Substitutions in a minibinder against an Echinimonas agarilytica rhamnosidase-domain protein

The binder covered a surface on which a helical patch of aromatic and aliphatic side chains adjoins a loop and an exposed β-strand edge. This surface belongs to the alpha-L-rhamnosidase C-terminal domain-containing protein of Echinimonas agarilytica. All structures and binding outcomes described here were obtained by computation rather than by measurement.

Target sequence: MNSLNHYAYGTVSRYFYEGILGIKPKSAGFKEITVSPKFGSQLTEVKGGYRTPHGEIVVSWQRNQQLVKLEVVVPKNTTVEIQLPQLSNKSLTLNGNVVTAASELKQLEAGTYQIEGVLHAAFD

Starting binder, 87 residues: SLSSEELLDKILERFLVIYAKVYKDEPIKFANGGIEMSPKDDDDEDEEDEEKEKKKLDKFEELFGRVFENGGDPSVEELEELLKILQ

The two are predicted to dock like this:
């Protein structure tokens, strides 16, 4: 198997983890991060990580038809806001508990977060 | 017509699908991380053979380097050309 020359993808790396995994800093030094993954229709599974000064943030998702399972691992000394515009708010869960307000996803500290939800019909 | 953001989203997803079919055991590695992906099993009708798909990746890498090398944002026309290469 070929290993990719990272020079060929060095200028593009920003687009992949920001565009597909949705990992963007909210503040300098990646102490505050936004995670807003794009659940594409041609992929069933995506997993990636980004090393920050505080540790690695890991985002992985699986899709089976309209059903999405998302896991976010937040490193120490880090706060994450998870944004899920493609998912319906009617069946969204966080660690097995129903999410009733977006504020429940706005300031998640170090830990592992498992989210399940259903894609809006417009994103089938 | 599609916005630049929408075009880029399609380009990135299409690239990952082709990459996964050609190099299925290798994640894409960057200086600060990496990405692993699995394409949808029923995507075979978009693929002729691995050699043809590898040529698409090679052509994409060449054009992508030129489009983004100058530090500016690519035009809608440039993004449309990139997407066409991956079709």

In the starting model, the binder's first helix lay across the hydrophobic patch, its second helix flanked it, and the second strand of its hairpin paired with the target's strand edge. Each variant was built on the current lead, initially this design, and compared with it. Residues belong to the binder unless marked as the target's.

(1) G34->Y, in the second strand, ranked far better and became the current lead. Glycine had offered only a backbone hydrogen bond to target G49. Tyrosine kept this bond and packed over target G48 and G49, whose lack of side chains leaves room for a ring. The added cover may have helped, as may the replacement of a flexible glycine within a strand.

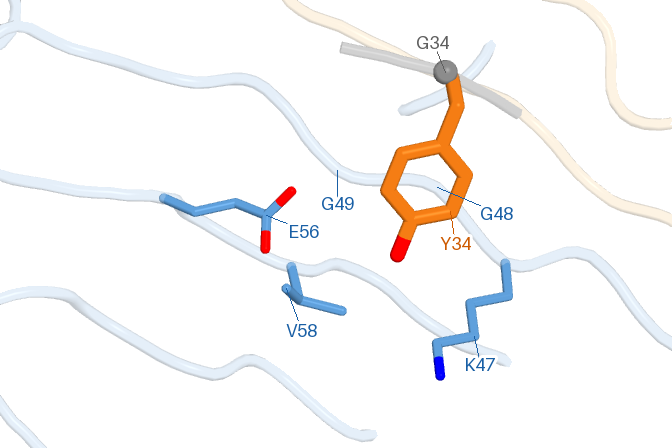
G34->Y beside target K47, G48 and G49, with the old side chain in gray, the new one in orange and target residues in blue. The close-ups each come from a single predicted structure, whose polar contacts are dashed; the discussion ignores those that don't recur across predictions.

(2) Y34->G with E61->F underperformed in silico, and neither was retained. Position 34 kept its backbone bond but no longer covered target G48 and G49. In the second helix, phenylalanine lay against target L4 and Y7, just as glutamate had. Undoing the previous substitution was the likeliest cause, although the effect of F61 was not isolated.

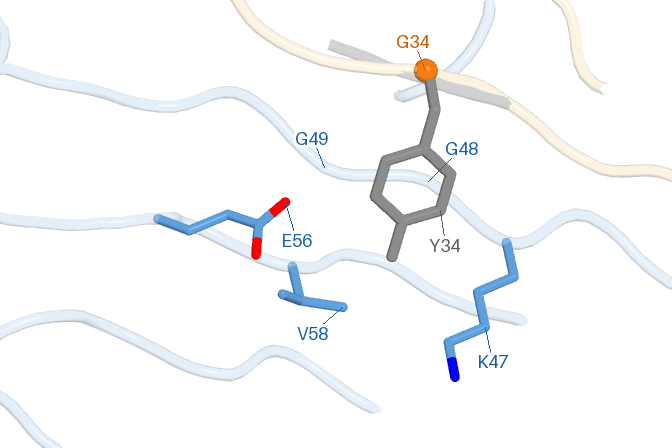
Y34->G beside target K47, G48 and G49.

(3) Combining L16->I, K29->A and F64->M greatly reduced predicted binding, so the lead stood. In the first helix, I16 still met target I20 and L43, while position 29 in the first strand remained peripheral. In the second helix, M64 kept contact with target V12 but lost target F16. That lost aromatic contact, or the poorer helix propensity of β-branched isoleucine, could have contributed.

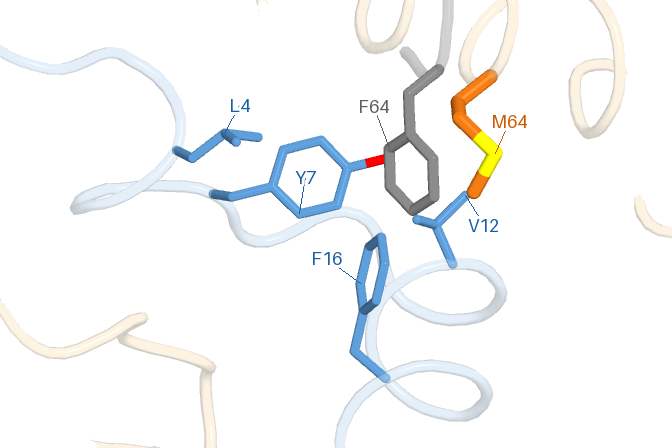
F64->M with target L4, Y7, V12 and F16.

(4) The variant carrying I28->L and S38->K ranked better and took over as the current lead. In the first strand, isoleucine had only grazed target L4, whereas leucine settled against both target L4 and F16. In the second strand, lysine preserved the backbone pairing with target T44 and E45, and added packing and a salt bridge with the latter. Either substitution could have supplied the gain.

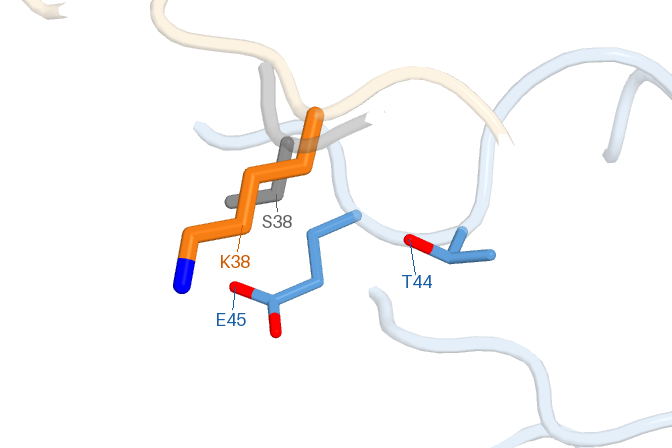
S38->K next to target T44 and E45.

(5) L12->Y, K40->Y and K54->N together ranked worse and were discarded. Y12, in the first helix, contacted target Y15, G19 and I20 as leucine had. Y40 spread along target S41 to T44 from the loop after the hairpin, and N54 lost a marginal contact in the second helix. Elsewhere, L8 left target Y15 and the K38 salt bridge disappeared, suggesting that the larger rings may have disturbed the surrounding fit.

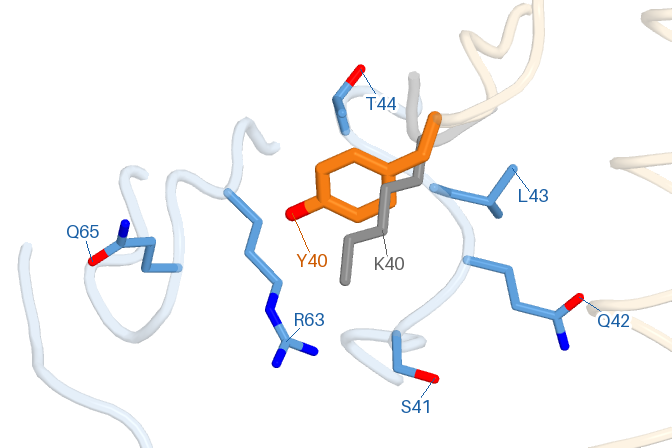
K40->Y alongside target S41, Q42, L43 and T44.

(6) With F30->L and F60->I, predicted binding was essentially unchanged, and the lead was kept. Leucine in the first strand still packed against target S13, F16 and Y17 but no longer reached target Y50. In the second helix, I60 gave up contact with target Y7. New hydrogen bonds from the backbone of A31 and G33 to target Y17 may have offset these losses.

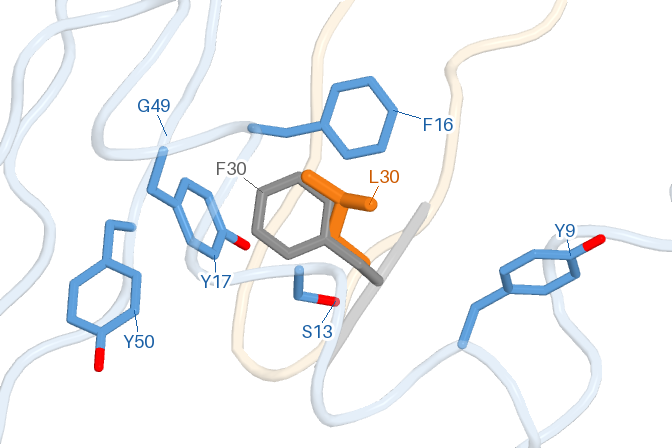
F30->L among target S13, F16, Y17 and Y50.

(7) F30->L, N32->G and Y34->N ranked level with the current lead and were not adopted. L30 and G32 both lost packing on target Y50, and N34 no longer covered target G48 and G49. Backbone pairing with target G49 and R51 survived, and the backbone at 33 and 34 bonded to target Y17. A ring at 34 was therefore dispensable in this combination, so part of tyrosine's advantage may have lain in simply replacing glycine.

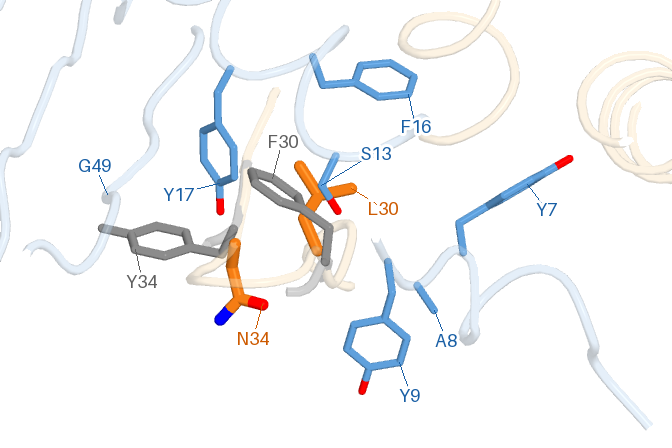
F30->L and Y34->N near target S13, F16, Y17 and G49.

(8) Predicted binding was reduced by Y19->Q, Y23->L and F30->S, none of which was carried forward. The two first-helix tyrosines had hydrogen-bonded to target N2 and S3, respectively, and their replacements made little or no contact. S30 touched target Y9 and bonded to target Y17 but lost the packing on target F16. Polar contacts around the hairpin apparently could not compensate for the removal of three rings.

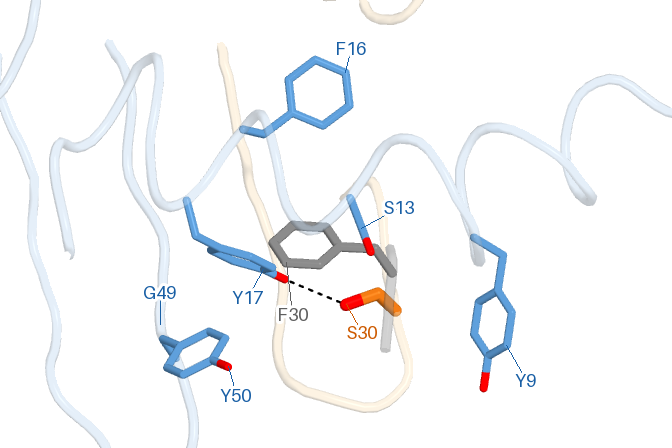
F30->S with target Y9, S13, F16 and Y17.

(9) L28->H with K29->P ranked far worse, leaving the lead in place. Histidine lost the packing that leucine had made on target L4 and F16, consistent with a preference for a nonpolar side chain there. Position 29 had no stable target contact before or after, but proline lacks an amide hydrogen and may have distorted the first strand. The two effects could not be separated.

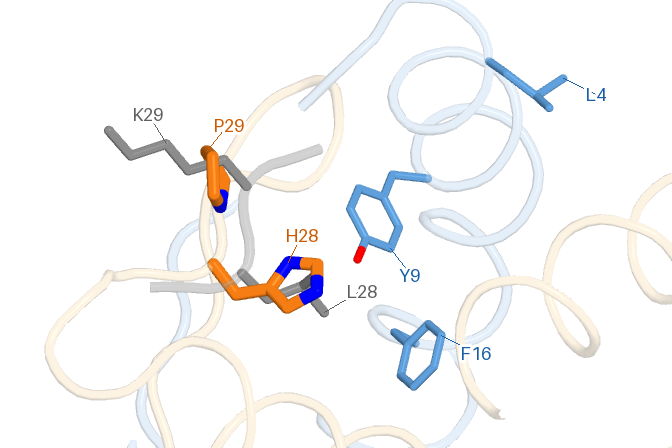
L28->H and K29->P near target L4, Y9 and F16.

(10) K38->E left predicted binding about the same and was not kept. Glutamate lost the salt bridge to target E45 while preserving the packing on it and the backbone bonds to target T44 and E45. Tolerance of a charge reversal suggested that the salt bridge mattered little, and that the gain in variant 4 came from L28 or from the longer side chain at 38.

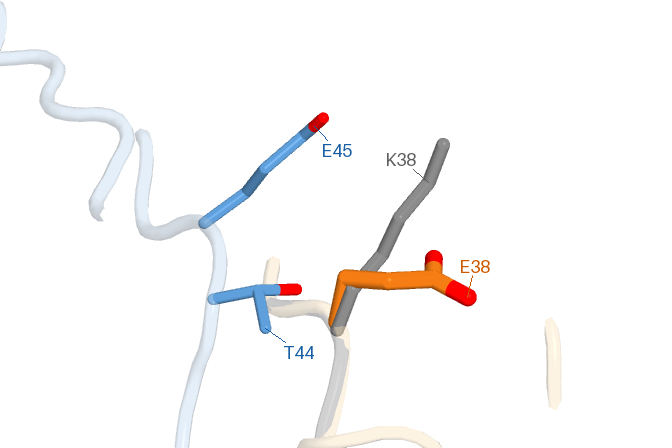
K38->E next to target T44 and E45.

(11) K29->R performed on a par with the current lead in silico, and lysine stayed. Arginine only brushed target N5, where lysine had made no lasting contact, and L12 lost its packing on target Y15. An exchange of basic side chains at this largely unengaged position seemed to matter little.

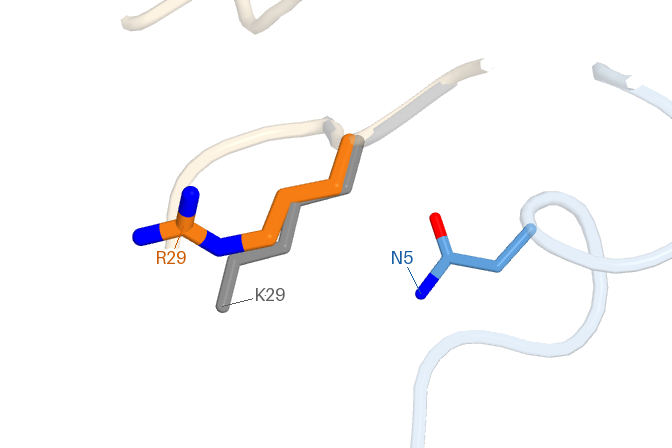
K29->R near target N5.

(12) F15->Y, M37->A and F68->T jointly improved predicted binding, giving a new current lead. In the first helix, Y15 kept contact with target F16 but not target L4. Although smaller, A37 in the second strand and T68 in the second helix still touched target L43 and Y15, respectively. E36 gained packing on target K47, and D73 gained a hydrogen bond to target Y15. The smaller residues may have allowed a closer fit, but no single substitution could be credited.

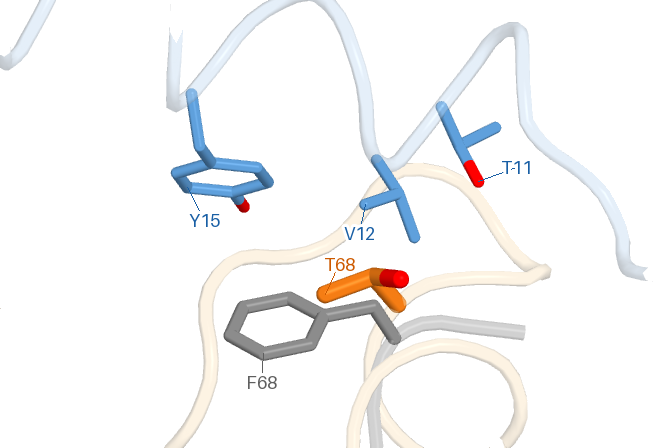
F68->T with target T11, V12 and Y15.

(13) N32->G, in the hairpin turn, made no appreciable difference to the ranking and was set aside. Glycine kept the backbone bond to target R51 and lost the packing on target Y50, which F30 picked up. Other contacts were both gained and lost. As in variant 7, the backbone appeared more important here than the side chain.

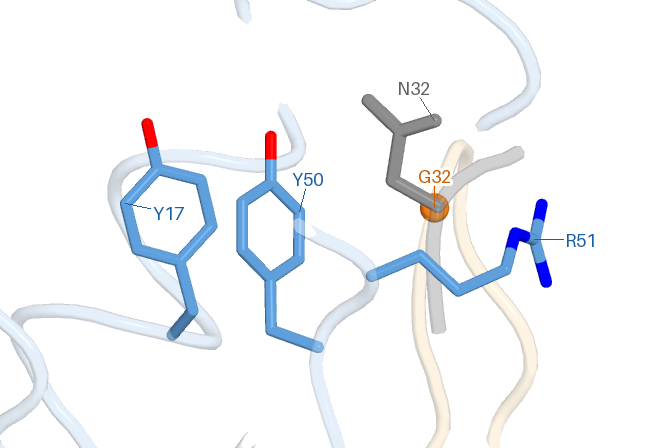
N32->G beside target Y17, Y50 and R51.

(14) E5->Y with G33->K underperformed by a wide margin in silico, and both were dropped. Near the start of the first helix, tyrosine removed the salt bridge to target K38 and formed no steady contact in its place. Glycine 33 had scarcely met the target, whereas lysine packed on target S13, Y17 and Y50 and hydrogen-bonded to target S13. The lost charge pair, or strain from fitting lysine beside the turn, may have outweighed these additions.

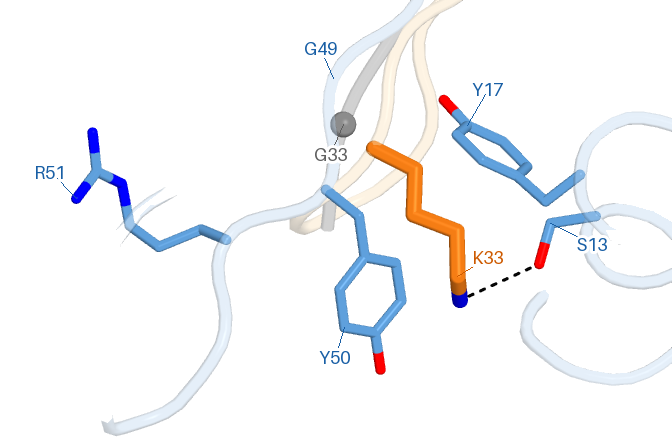
G33->K among target S13, Y17 and Y50.

(15) E36->M ranked about equally with the current lead, which was retained. Methionine maintained the second strand's backbone bond to target K47 but lost the packing against it. An acidic side chain was apparently unnecessary here, despite the neighbouring lysine.

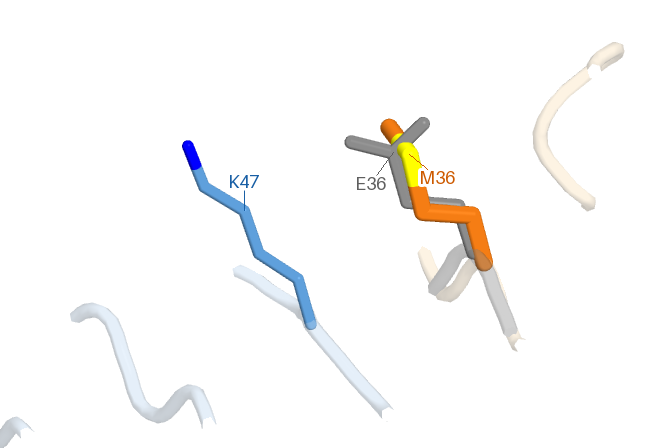
E36->M opposite target K47.

(16) After D73->P, predicted binding was effectively unchanged, and the lead remained as it was. In the loop following the second helix, aspartate had formed a salt bridge with target R14 and a hydrogen bond with target Y15. Proline made neither and only skimmed the tyrosine. These polar contacts may have been worth little, or loop stiffening may have balanced their loss.

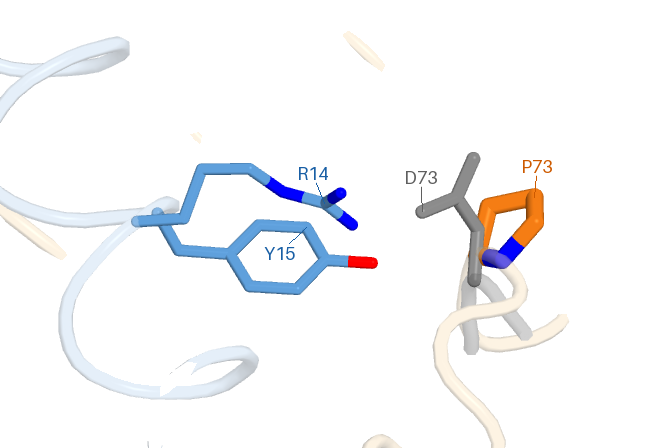
D73->P near target R14 and Y15.

(17) F30->L together with D73->P outperformed the current lead in silico and replaced it. P73 again gave up the polar contacts of aspartate. L30 kept target S13 and F16, exchanged target L4 for Y17, and bonded through its backbone to target Y9. The A31 backbone gained bonds to target Y9, S13 and Y17. Since P73 alone had been neutral, leucine probably helped to seat the turn. Its benefit may depend on context, because variants 6 and 7 had carried it without gain.

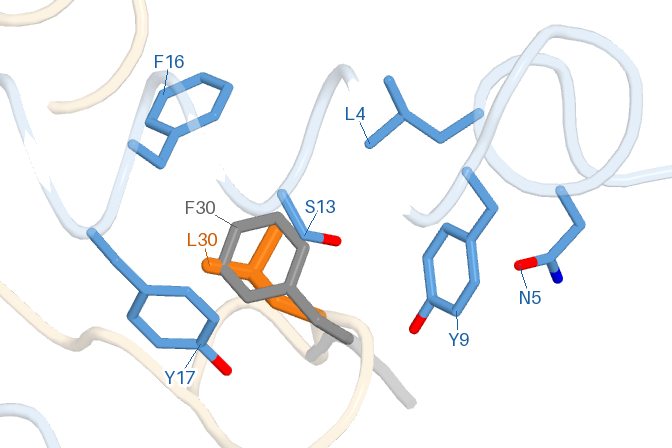
F30->L among target L4, Y9, S13, F16 and Y17.

(18) R66->P ranked worse and was not adopted. Arginine had made only glancing contact with target Y7, and proline made no stable contact, so little was lost directly. Proline probably disturbed the second helix. The backbone bonds from L30 and A31 to target Y9 also disappeared, suggesting an effect that extended to the hairpin.

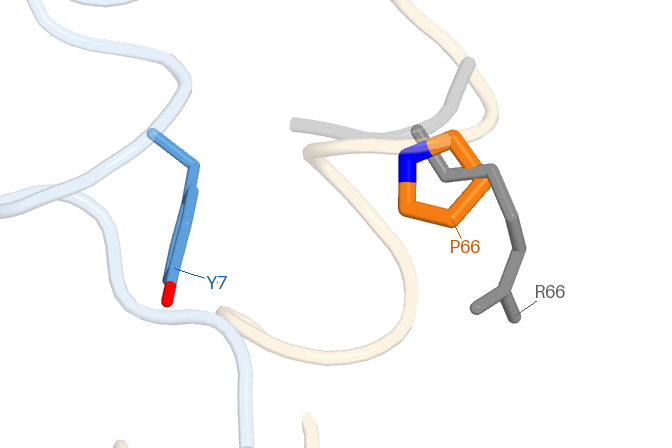
R66->P near target Y7.

Variant 17 was the best design overall and ranked far better than the start, with a confidently predicted interface. It carried F15->Y, I28->L, F30->L, G34->Y, M37->A, S38->K, F68->T and D73->P.

Final binder: SLSSEELLDKILERYLVIYAKVYKDEPLKLANGYIEAKPKDDDDEDEEDEEKEKKKLDKFEELFGRVTENGGPPSVEELEELLKILQ

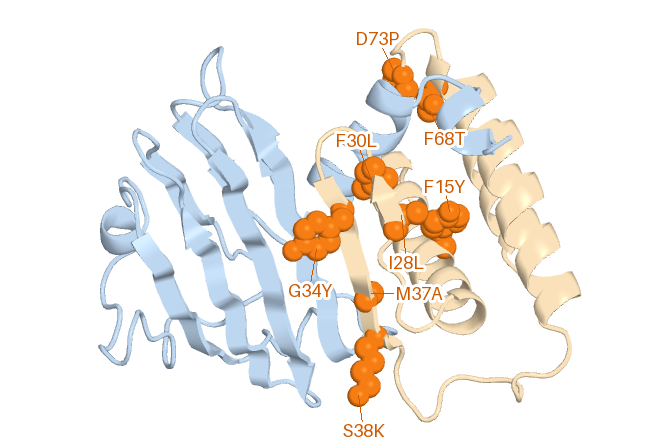
The final complex, with the target in pale blue, the binder in pale orange and side chains that differ from the start as orange spheres.

Taken together, the predictions favored hydrophobic cover of the target's helical patch combined with backbone pairing along its strand edge. In the final model, L12, Y15, L16, L28, L30 and I35 surrounded target F16. V17 and A37 met target L43, while L8, F64 and T68 met target Y15. Leucine suited positions 28 and, in the final context, 30. Acidic E5 and D9 paired with target K38.

Along the strand edge, positions 32, 34, 36, 38 and 40 bonded to the target's backbone, and the side chains at 32, 36 and 38 tolerated change. Tyrosine was strongly favored over glycine at 34, although asparagine was tolerated in one combination. The salt bridges from 38 and 73 appeared dispensable.

The predictions argued against proline within the second helix. Less certainly, because these substitutions were tested in groups, they disfavored polar residues at 28 and 30, proline at 29, lysine at 33, and loss of the acid at 5 or the rings at 19, 23 and 64. Additional contacts alone did not ensure better predicted binding.